Researcher: The site on this transcriptional regulator from Comamonadaceae is mostly helical, with greasy side chains lying among charged ones. How does a minibinder cover the hydrocarbon without stranding a charge?

The target sequence: MANTPNPSFIKAISVFGSQAAMARAIGKPAQLINQIKQGERPMPDSWAPLIEEKTAALGSTVFCEALAPAVNWGYLRRAGQALLQRNPAPELAQPTPVGEEVRHG

The 78-residue starting binder: SEEEIEELLEIAAEVLESPSIEKLREAMKRFRRAIKRLEKELKEGELSEEERQKIESFLAKLYYYLVLMRREYRRRRR

Folding the sequences together gives this model.
């Protein structure tokens, strides 16, 4: 069936300045970006973190929640924040040695 | 595979809690390789809709943590 282009994706193209600029910034083919803009295919949900990162670096963030609303980004953000807070980036502090063996199971 | 993805997520958790910038760089490289492999599978695959959605879900997690690791990498180099 026909795909409706996500308005937030269109906004992201504008933030990058062009489809070509966006393609270089997120490492994706410009042809795919054009197809998504035209509604010929949906934006893959997995692109959202890259777009958010790169638009944030340009000073005009387009968020994952707007780009891929079906994904539970809140869960991922909470899990990621918890990991960073357990090591709040004191370069001099090492509370636990690295190198313990990890096994699946 | 699911087992490989779970291992990668455990590695991301370990390196984000670790002071080792070298282990963080190594983990980021592993994530990029896994992402490239999964994206190739989506492009070339004769996958069921269920398999396709599962791979997309894995990719979303991998990209999210890759971005988080890049952010942490930049903080540690300062």
């Amino acid at each position: 069936m026909a795909n409706t282009p996500n308005p937030s994706f269109i906004k992201a193209i504008s933030v990058f300045g062009s489809q070509a600029a966006m393609a270089r910034a997120i490492g994706k083919p410009a042809q795919l970006i054009n197809q998504i803009k035209q509604g010929e295919r949906p934006m893959p949900d997995s692109w959202a973190p890259l777009i958010e990162e790169k638009t944030a670096a340009l000073g005009s963030t387009v968020f994952c929640e707007a780009l891929a609303p079906a994904v539970n980004w809140g869960y991922l953000r909470r899990a990621g924040q918890a990991l960073l807070q357990r090591n709040p980036a004191p370069e001099l502090a090492q509370p636990t040695p690295v190198g313990e063996e990890v096994r699946h199971g | 595979s699911e087992e490989e993805i779970e291992e990668l997520l455990e590695i991301a958790a370990e390196v984000l809690e670790s002071p080792s910038i070298e282990k963080l760089r190594e983990a980021m490289k592993r994530f990029r390789r896994a992402i490239k492999r999964l994206e190739k599978e989506l492009k070339e695959g004769e996958l069921s809709e269920e398999e396709r959605q599962k791979i997309e879900s894995f990719l979303a997690k991998l990209y999210y943590y890759l971005v988080l690791m890049r952010r942490e990498y930049r903080r540690r180099r300062r």

Modeller: Mainly through its third helix, where A60, Y63, Y64, V67 and L68 face a target surface that includes S46, P49, L50, W73 and L76. The binder's first helix rests against target L83 and R86, while binder E39 and R70 form salt bridges with target K28 and E53. All structures and effects here are computed by comparing predicted interfaces, not measured.

Researcher: What does L to Q at position 68 of the binder do?

Modeller: Predicted binding is weaker, so the starting design remains the current lead. L68 lies against target G80, whereas glutamine finds no stable partner. Glycine has no side chain, and the surface it exposes may suit hydrocarbon better than an amide. The binder also shifts, gaining hydrogen bonds from Y65 to the target backbone but losing the first helix's hold through L16 and E17.

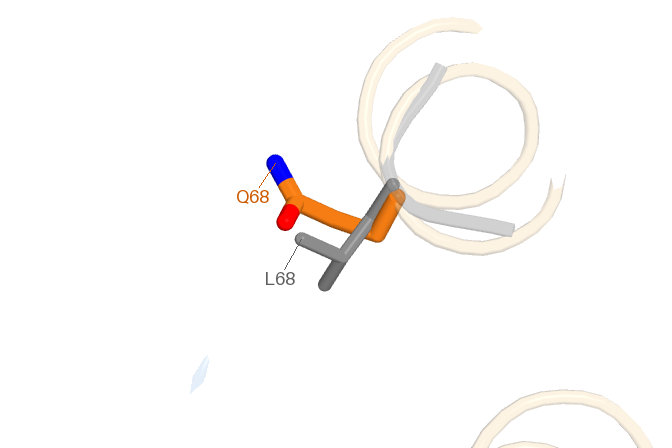
L to Q at position 68, with the old binder superposed on the new pose, the old side chain gray and the new orange; target residues, blue in close-ups, are too distant to appear. Only one of the repeated predictions is pictured each time, with dashes for its possible hydrogen bonds; the text follows the consensus of the predictions, so the two can differ.

Researcher: And A to V at position 60, in the same helix?

Modeller: Predicted binding is much stronger, and this becomes the current lead. Alanine touches only target S46, while valine also reaches D45 and W73. Its extra methyl groups probably fill spare room beside the tryptophan ring. Binder Y65 also picks up target L83.

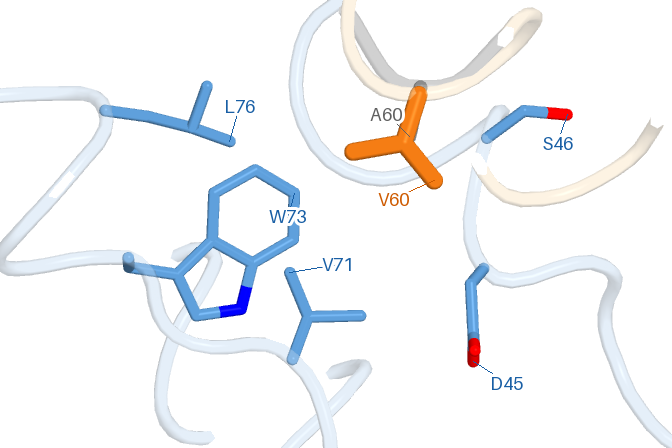
A to V at position 60, with target D45, S46 and W73.

Researcher: What about V to R at position 67, L to P at position 68 and E to Q at position 72 together?

Modeller: They are predicted to destabilize the complex severely, and the current lead stands. No reliable pose emerges, so the new contacts are unknown. Arginine puts a long, charged chain where valine fits against target P49, L50 and E53, and proline tends to break helices. Either could be responsible, and the replacement at 72 cannot be judged separately.

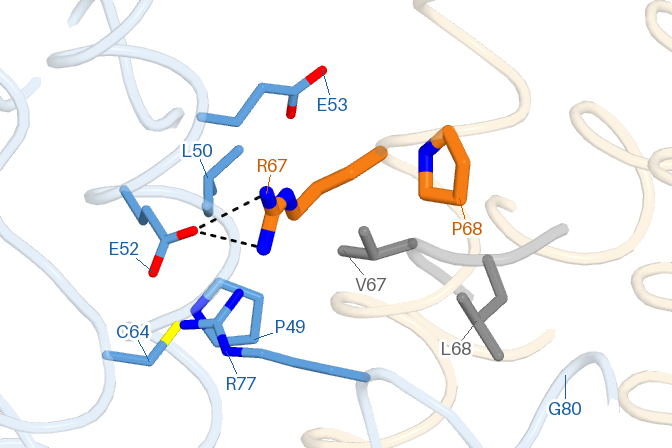
V to R at position 67 and L to P at position 68, with target P49, L50, E53 and G80.

Researcher: How does Y to D at position 63 fare?

Modeller: It is expected to hurt badly and is not kept. The tyrosine hydrogen-bonds to target K28 and covers S46, P49 and L50. Aspartate retains only S46. A likely cost is placing a negative charge, which needs water or a partner, beside nonpolar side chains it fails to cover.

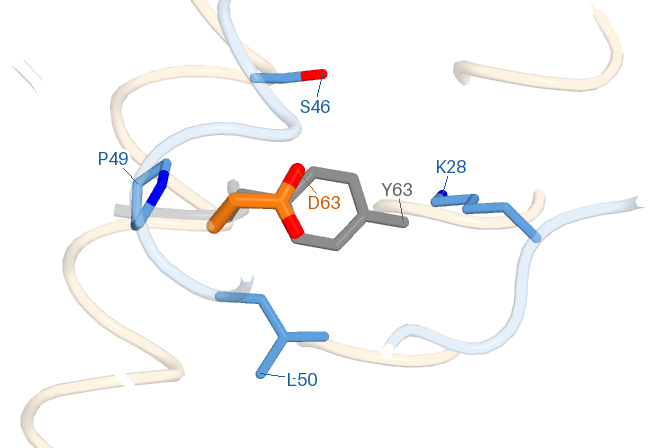
Y to D at position 63, with target K28, S46, P49 and L50.

Researcher: Take V to M at position 67 on its own.

Modeller: Predicted binding is far weaker, so valine stays. Methionine still meets target P49 and E53 but misses L50, and neighbouring binder L68 comes off G80. Both side chains are hydrophobic, which suggests that shape matters: a compact branch may seat the helix better than a long, flexible chain.

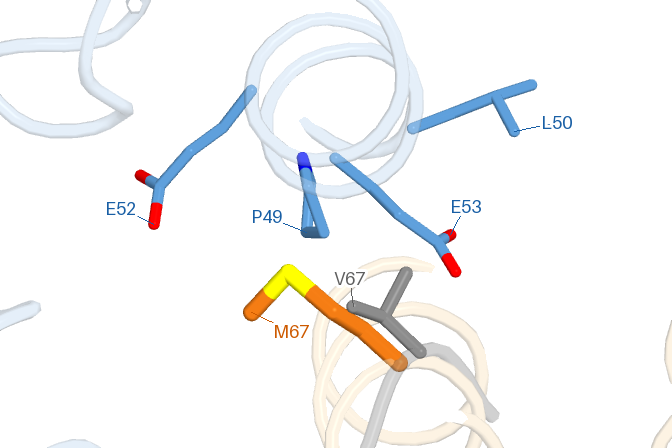
V to M at position 67, with target P49, L50 and E53.

Researcher: What of A to I at position 13 with E to Q at position 39?

Modeller: The pair is predicted to be very harmful and is dropped. In the first helix, isoleucine touches target L83 just as alanine does. In the second, neutral glutamine gives up the salt bridge to target K28 and only grazes it. The lost charge pairing is a plausible cause, though neither replacement is isolated.

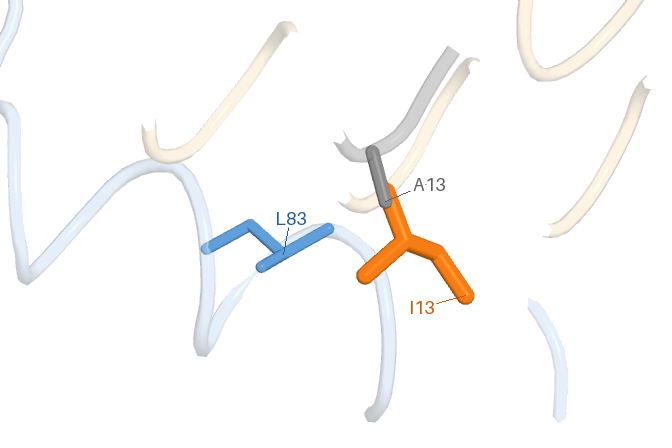
A to I at position 13, with target L83.

Researcher: Consider E to R at position 17, Y to N at position 63 and Y to F at position 64.

Modeller: Together they are predicted to stabilize the complex, and all three enter the current lead. R17 leaves target R86 and brushes A82 and L83. N63 loses the bond to target K28 but hydrogen-bonds to the backbone of S46 while keeping P49 and L50. F64 retains target P49, L76 and R77 and adds W73. The credit cannot be divided, but position 63 evidently can do without a ring. Asparagine is neutral and can donate a hydrogen bond, which may explain why it is accommodated where similarly sized aspartate is not.

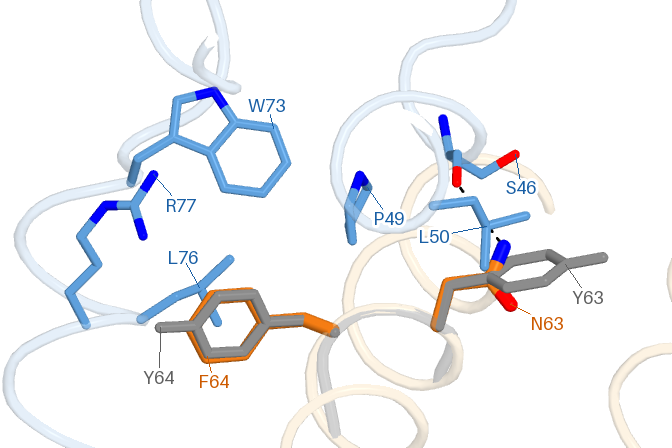
Y to F at position 64 and Y to N at position 63, with the old binder superposed on the new pose, near target S46, P49, L50 and W73.

Researcher: Does L to V at position 42 matter?

Modeller: It is predicted to be harmless, with no clear gain, so the current lead keeps leucine. Neither side chain at this second-helix position makes lasting contact with the target.

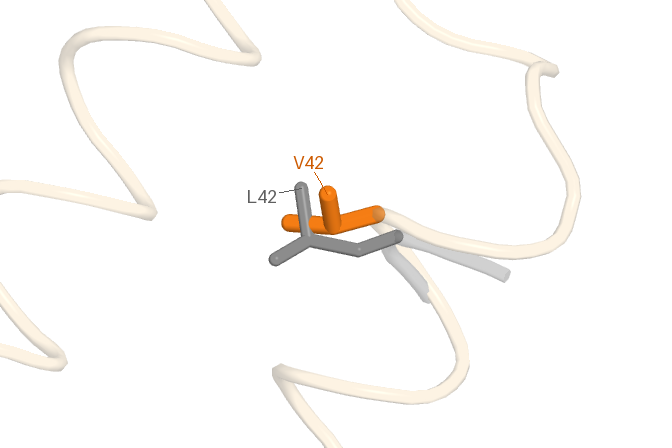
L to V at position 42, with no target residue near enough to show.

Researcher: And K to H at position 61 with V to F at position 67?

Modeller: That combination is expected to hurt, and it is set aside. Histidine, like lysine, only skims the target. Phenylalanine touches target P49 and E53, as valine does in the current lead, but the pose moves and binder N63 loses both L50 and its bond to the S46 backbone. The ring may be wedging the helix away, consistent with the methionine result, though histidine could contribute.

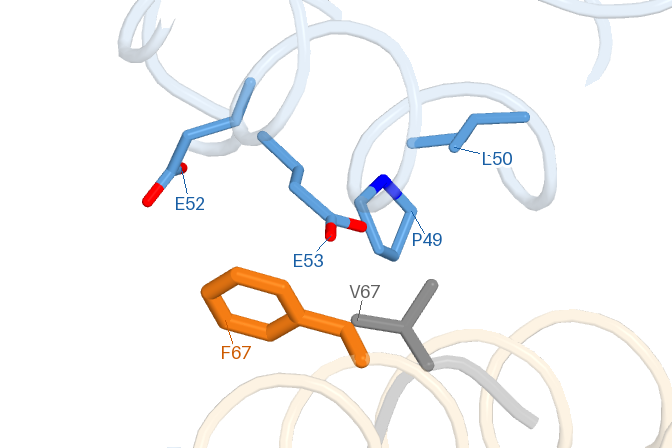
V to F at position 67, with target P49, L50 and E53.

Researcher: What happens with A to K at position 13 and R to A at position 76?

Modeller: This design is predicted to be helpful and takes over as the current lead. Lysine keeps the contact with target L83, presumably through its hydrocarbon stem, and binder position 76 has no persistent contact either way. Binder E72 gains target L84, while F64 loses P49 and L68 loses G80. These mixed changes do not clearly explain the gain or assign it to either replacement.

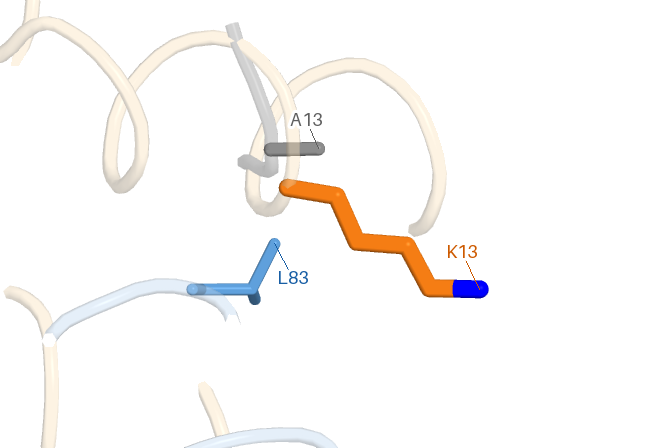
A to K at position 13, with the old binder superposed on the new pose, beside target L83.

Researcher: Suppose we combine L to F at position 16, E to R at position 39 and R to H at position 74.

Modeller: Predicted binding is much weaker, and none is carried forward. F16 adds target L84 to its L83 contact, but R39 turns the salt bridge with target K28 into an encounter between positive charges, and H74 loses the bridge to target E53. The electrostatic losses probably outweigh the added packing, although the individual effects are unresolved.

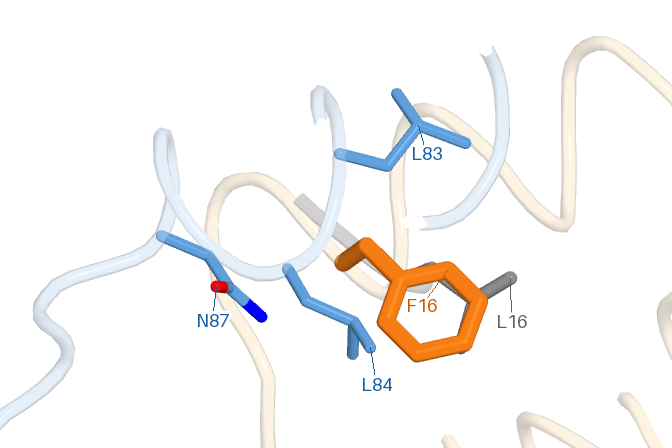
L to F at position 16, with target L83, L84 and N87.

Researcher: How about F to W at position 64?

Modeller: Predicted binding is essentially unchanged, so phenylalanine stays. Tryptophan keeps target W73, L76 and R77, reaches P49 and hydrogen-bonds to the backbone of L76. There seems to be room for a larger ring, but the extra contacts bring no evident benefit.

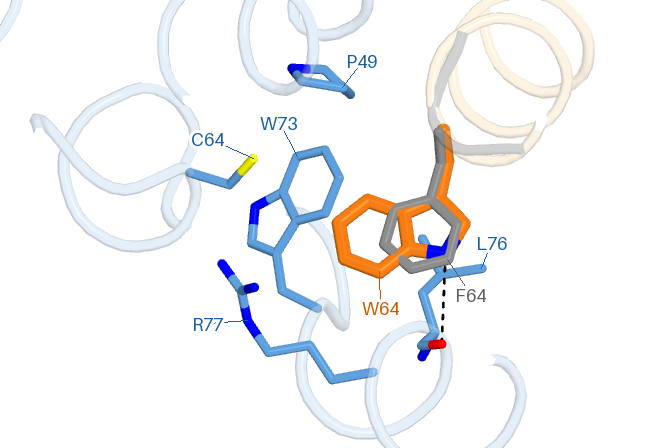
F to W at position 64, with target P49, W73, L76 and R77.

Researcher: And F to Y at position 64 with E to D at position 72?

Modeller: The two are predicted to destabilize the complex, leaving the current lead in place. Tyrosine hydrogen-bonds to the backbone of target L76 but loses W73 and R77. Aspartate trades packing on target L84 for a salt bridge with R86. The new polar contacts may not repay the lost packing, but either replacement could carry the cost.

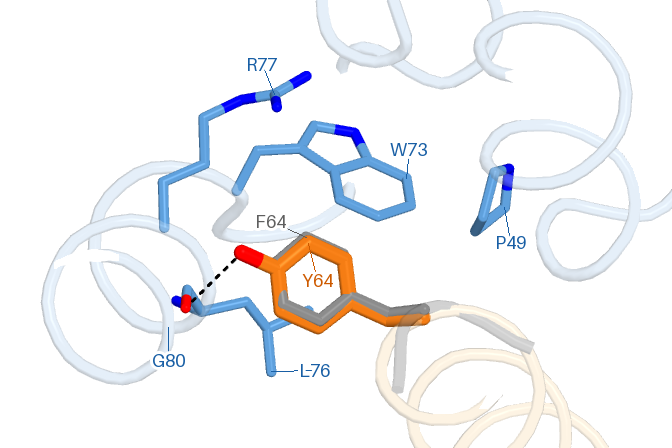
F to Y at position 64, with target W73, L76 and R77.

Researcher: What about K to I at position 13, R to E at position 33 and E to M at position 72?

Modeller: The set is predicted to be harmful and is not adopted. Isoleucine only grazes target L83, position 33 stays clear of the target, and methionine meets target L84 as glutamate does. Binder R71 also reaches L84. Looser packing on L83 might contribute, but the contacts offer no clear cause.

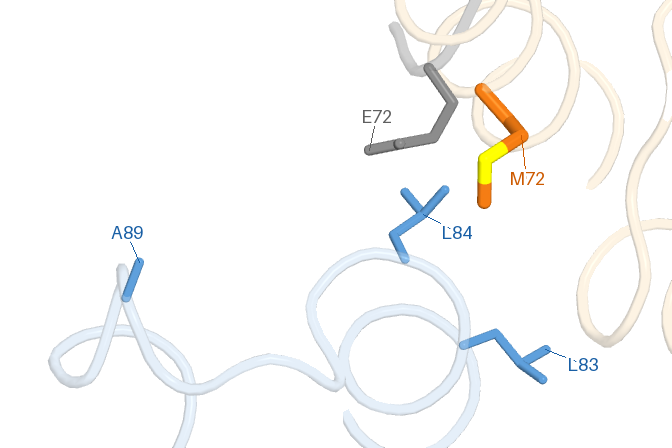
E to M at position 72, with target L83, L84 and A89.

Researcher: What does K to R at position 61 do?

Modeller: It is expected neither to help nor to hurt, and lysine is retained. Both side chains are long and positive, and both make only glancing contact with target L76.

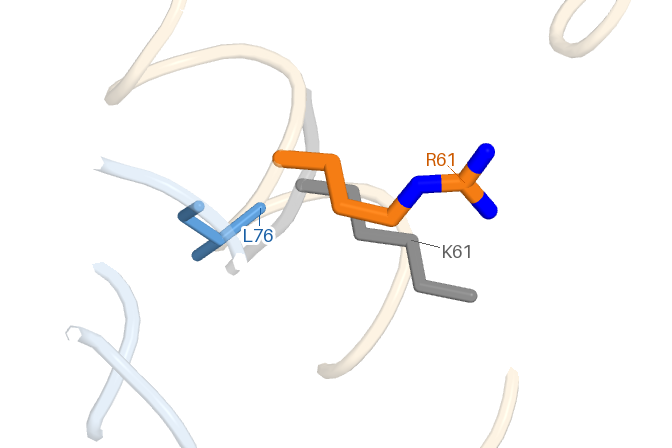
K to R at position 61, with target L76.

Researcher: And P to A at position 19, E to D at position 39 and R to Y at position 71?

Modeller: Predicted binding is weaker, so the current lead holds. In the binder's loop, alanine loosens the contact that proline makes with target N87. D39 preserves the bridge to target K28, and Y71 gains target P90. Losing proline's packing and rigidity may matter, but that effect is not isolated.

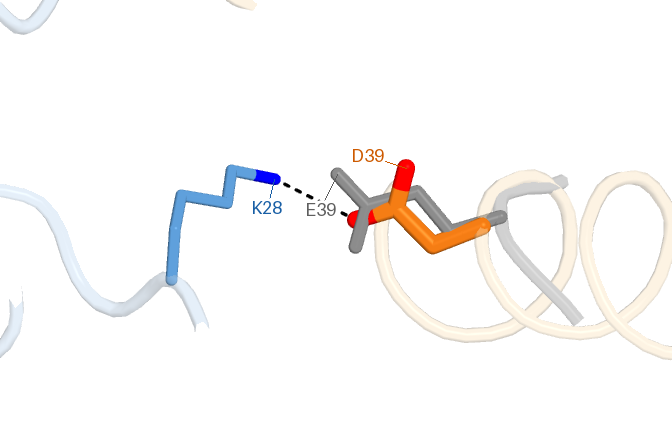
E to D at position 39, with target K28.

Researcher: Which design is best overall?

Modeller: The current lead, carrying K13, R17, V60, N63, F64 and A76. Its modelled interface is confident, and its predicted binding is far stronger than at the start.

Its sequence: SEEEIEELLEIAKEVLRSPSIEKLREAMKRFRRAIKRLEKELKEGELSEEERQKIESFLVKLNFYLVLMRREYRRARR

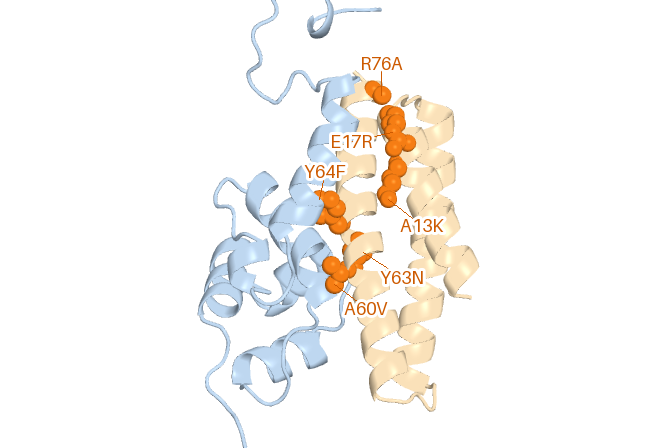
The whole final complex, with the target pale blue, the binder pale orange and side chains that differ from the start as orange spheres.

Researcher: So what does this target want from a binder?

Modeller: The predictions favor a closely fitted third helix. The clearest preferences are valine at 60, against target D45, S46 and W73, and valine at 67, against P49, L50 and E53. Position 63 suits a neutral hydrogen-bonding residue that also covers target P49 and L50. Position 64 suits an aromatic ring against target W73, L76 and R77, with phenylalanine and tryptophan about equal.

Around that core, the evidence comes from grouped replacements and is less certain. It favors keeping binder K13 and L16 on target L83, P19 on N87 and E72 on L84, with an acid at 39 for target K28 and arginines at 70 and 74 for E53. The predictions argue against aspartate at 63, longer or bulkier side chains at 67, glutamine or probably proline at 68, and a neutral or positive residue at 39.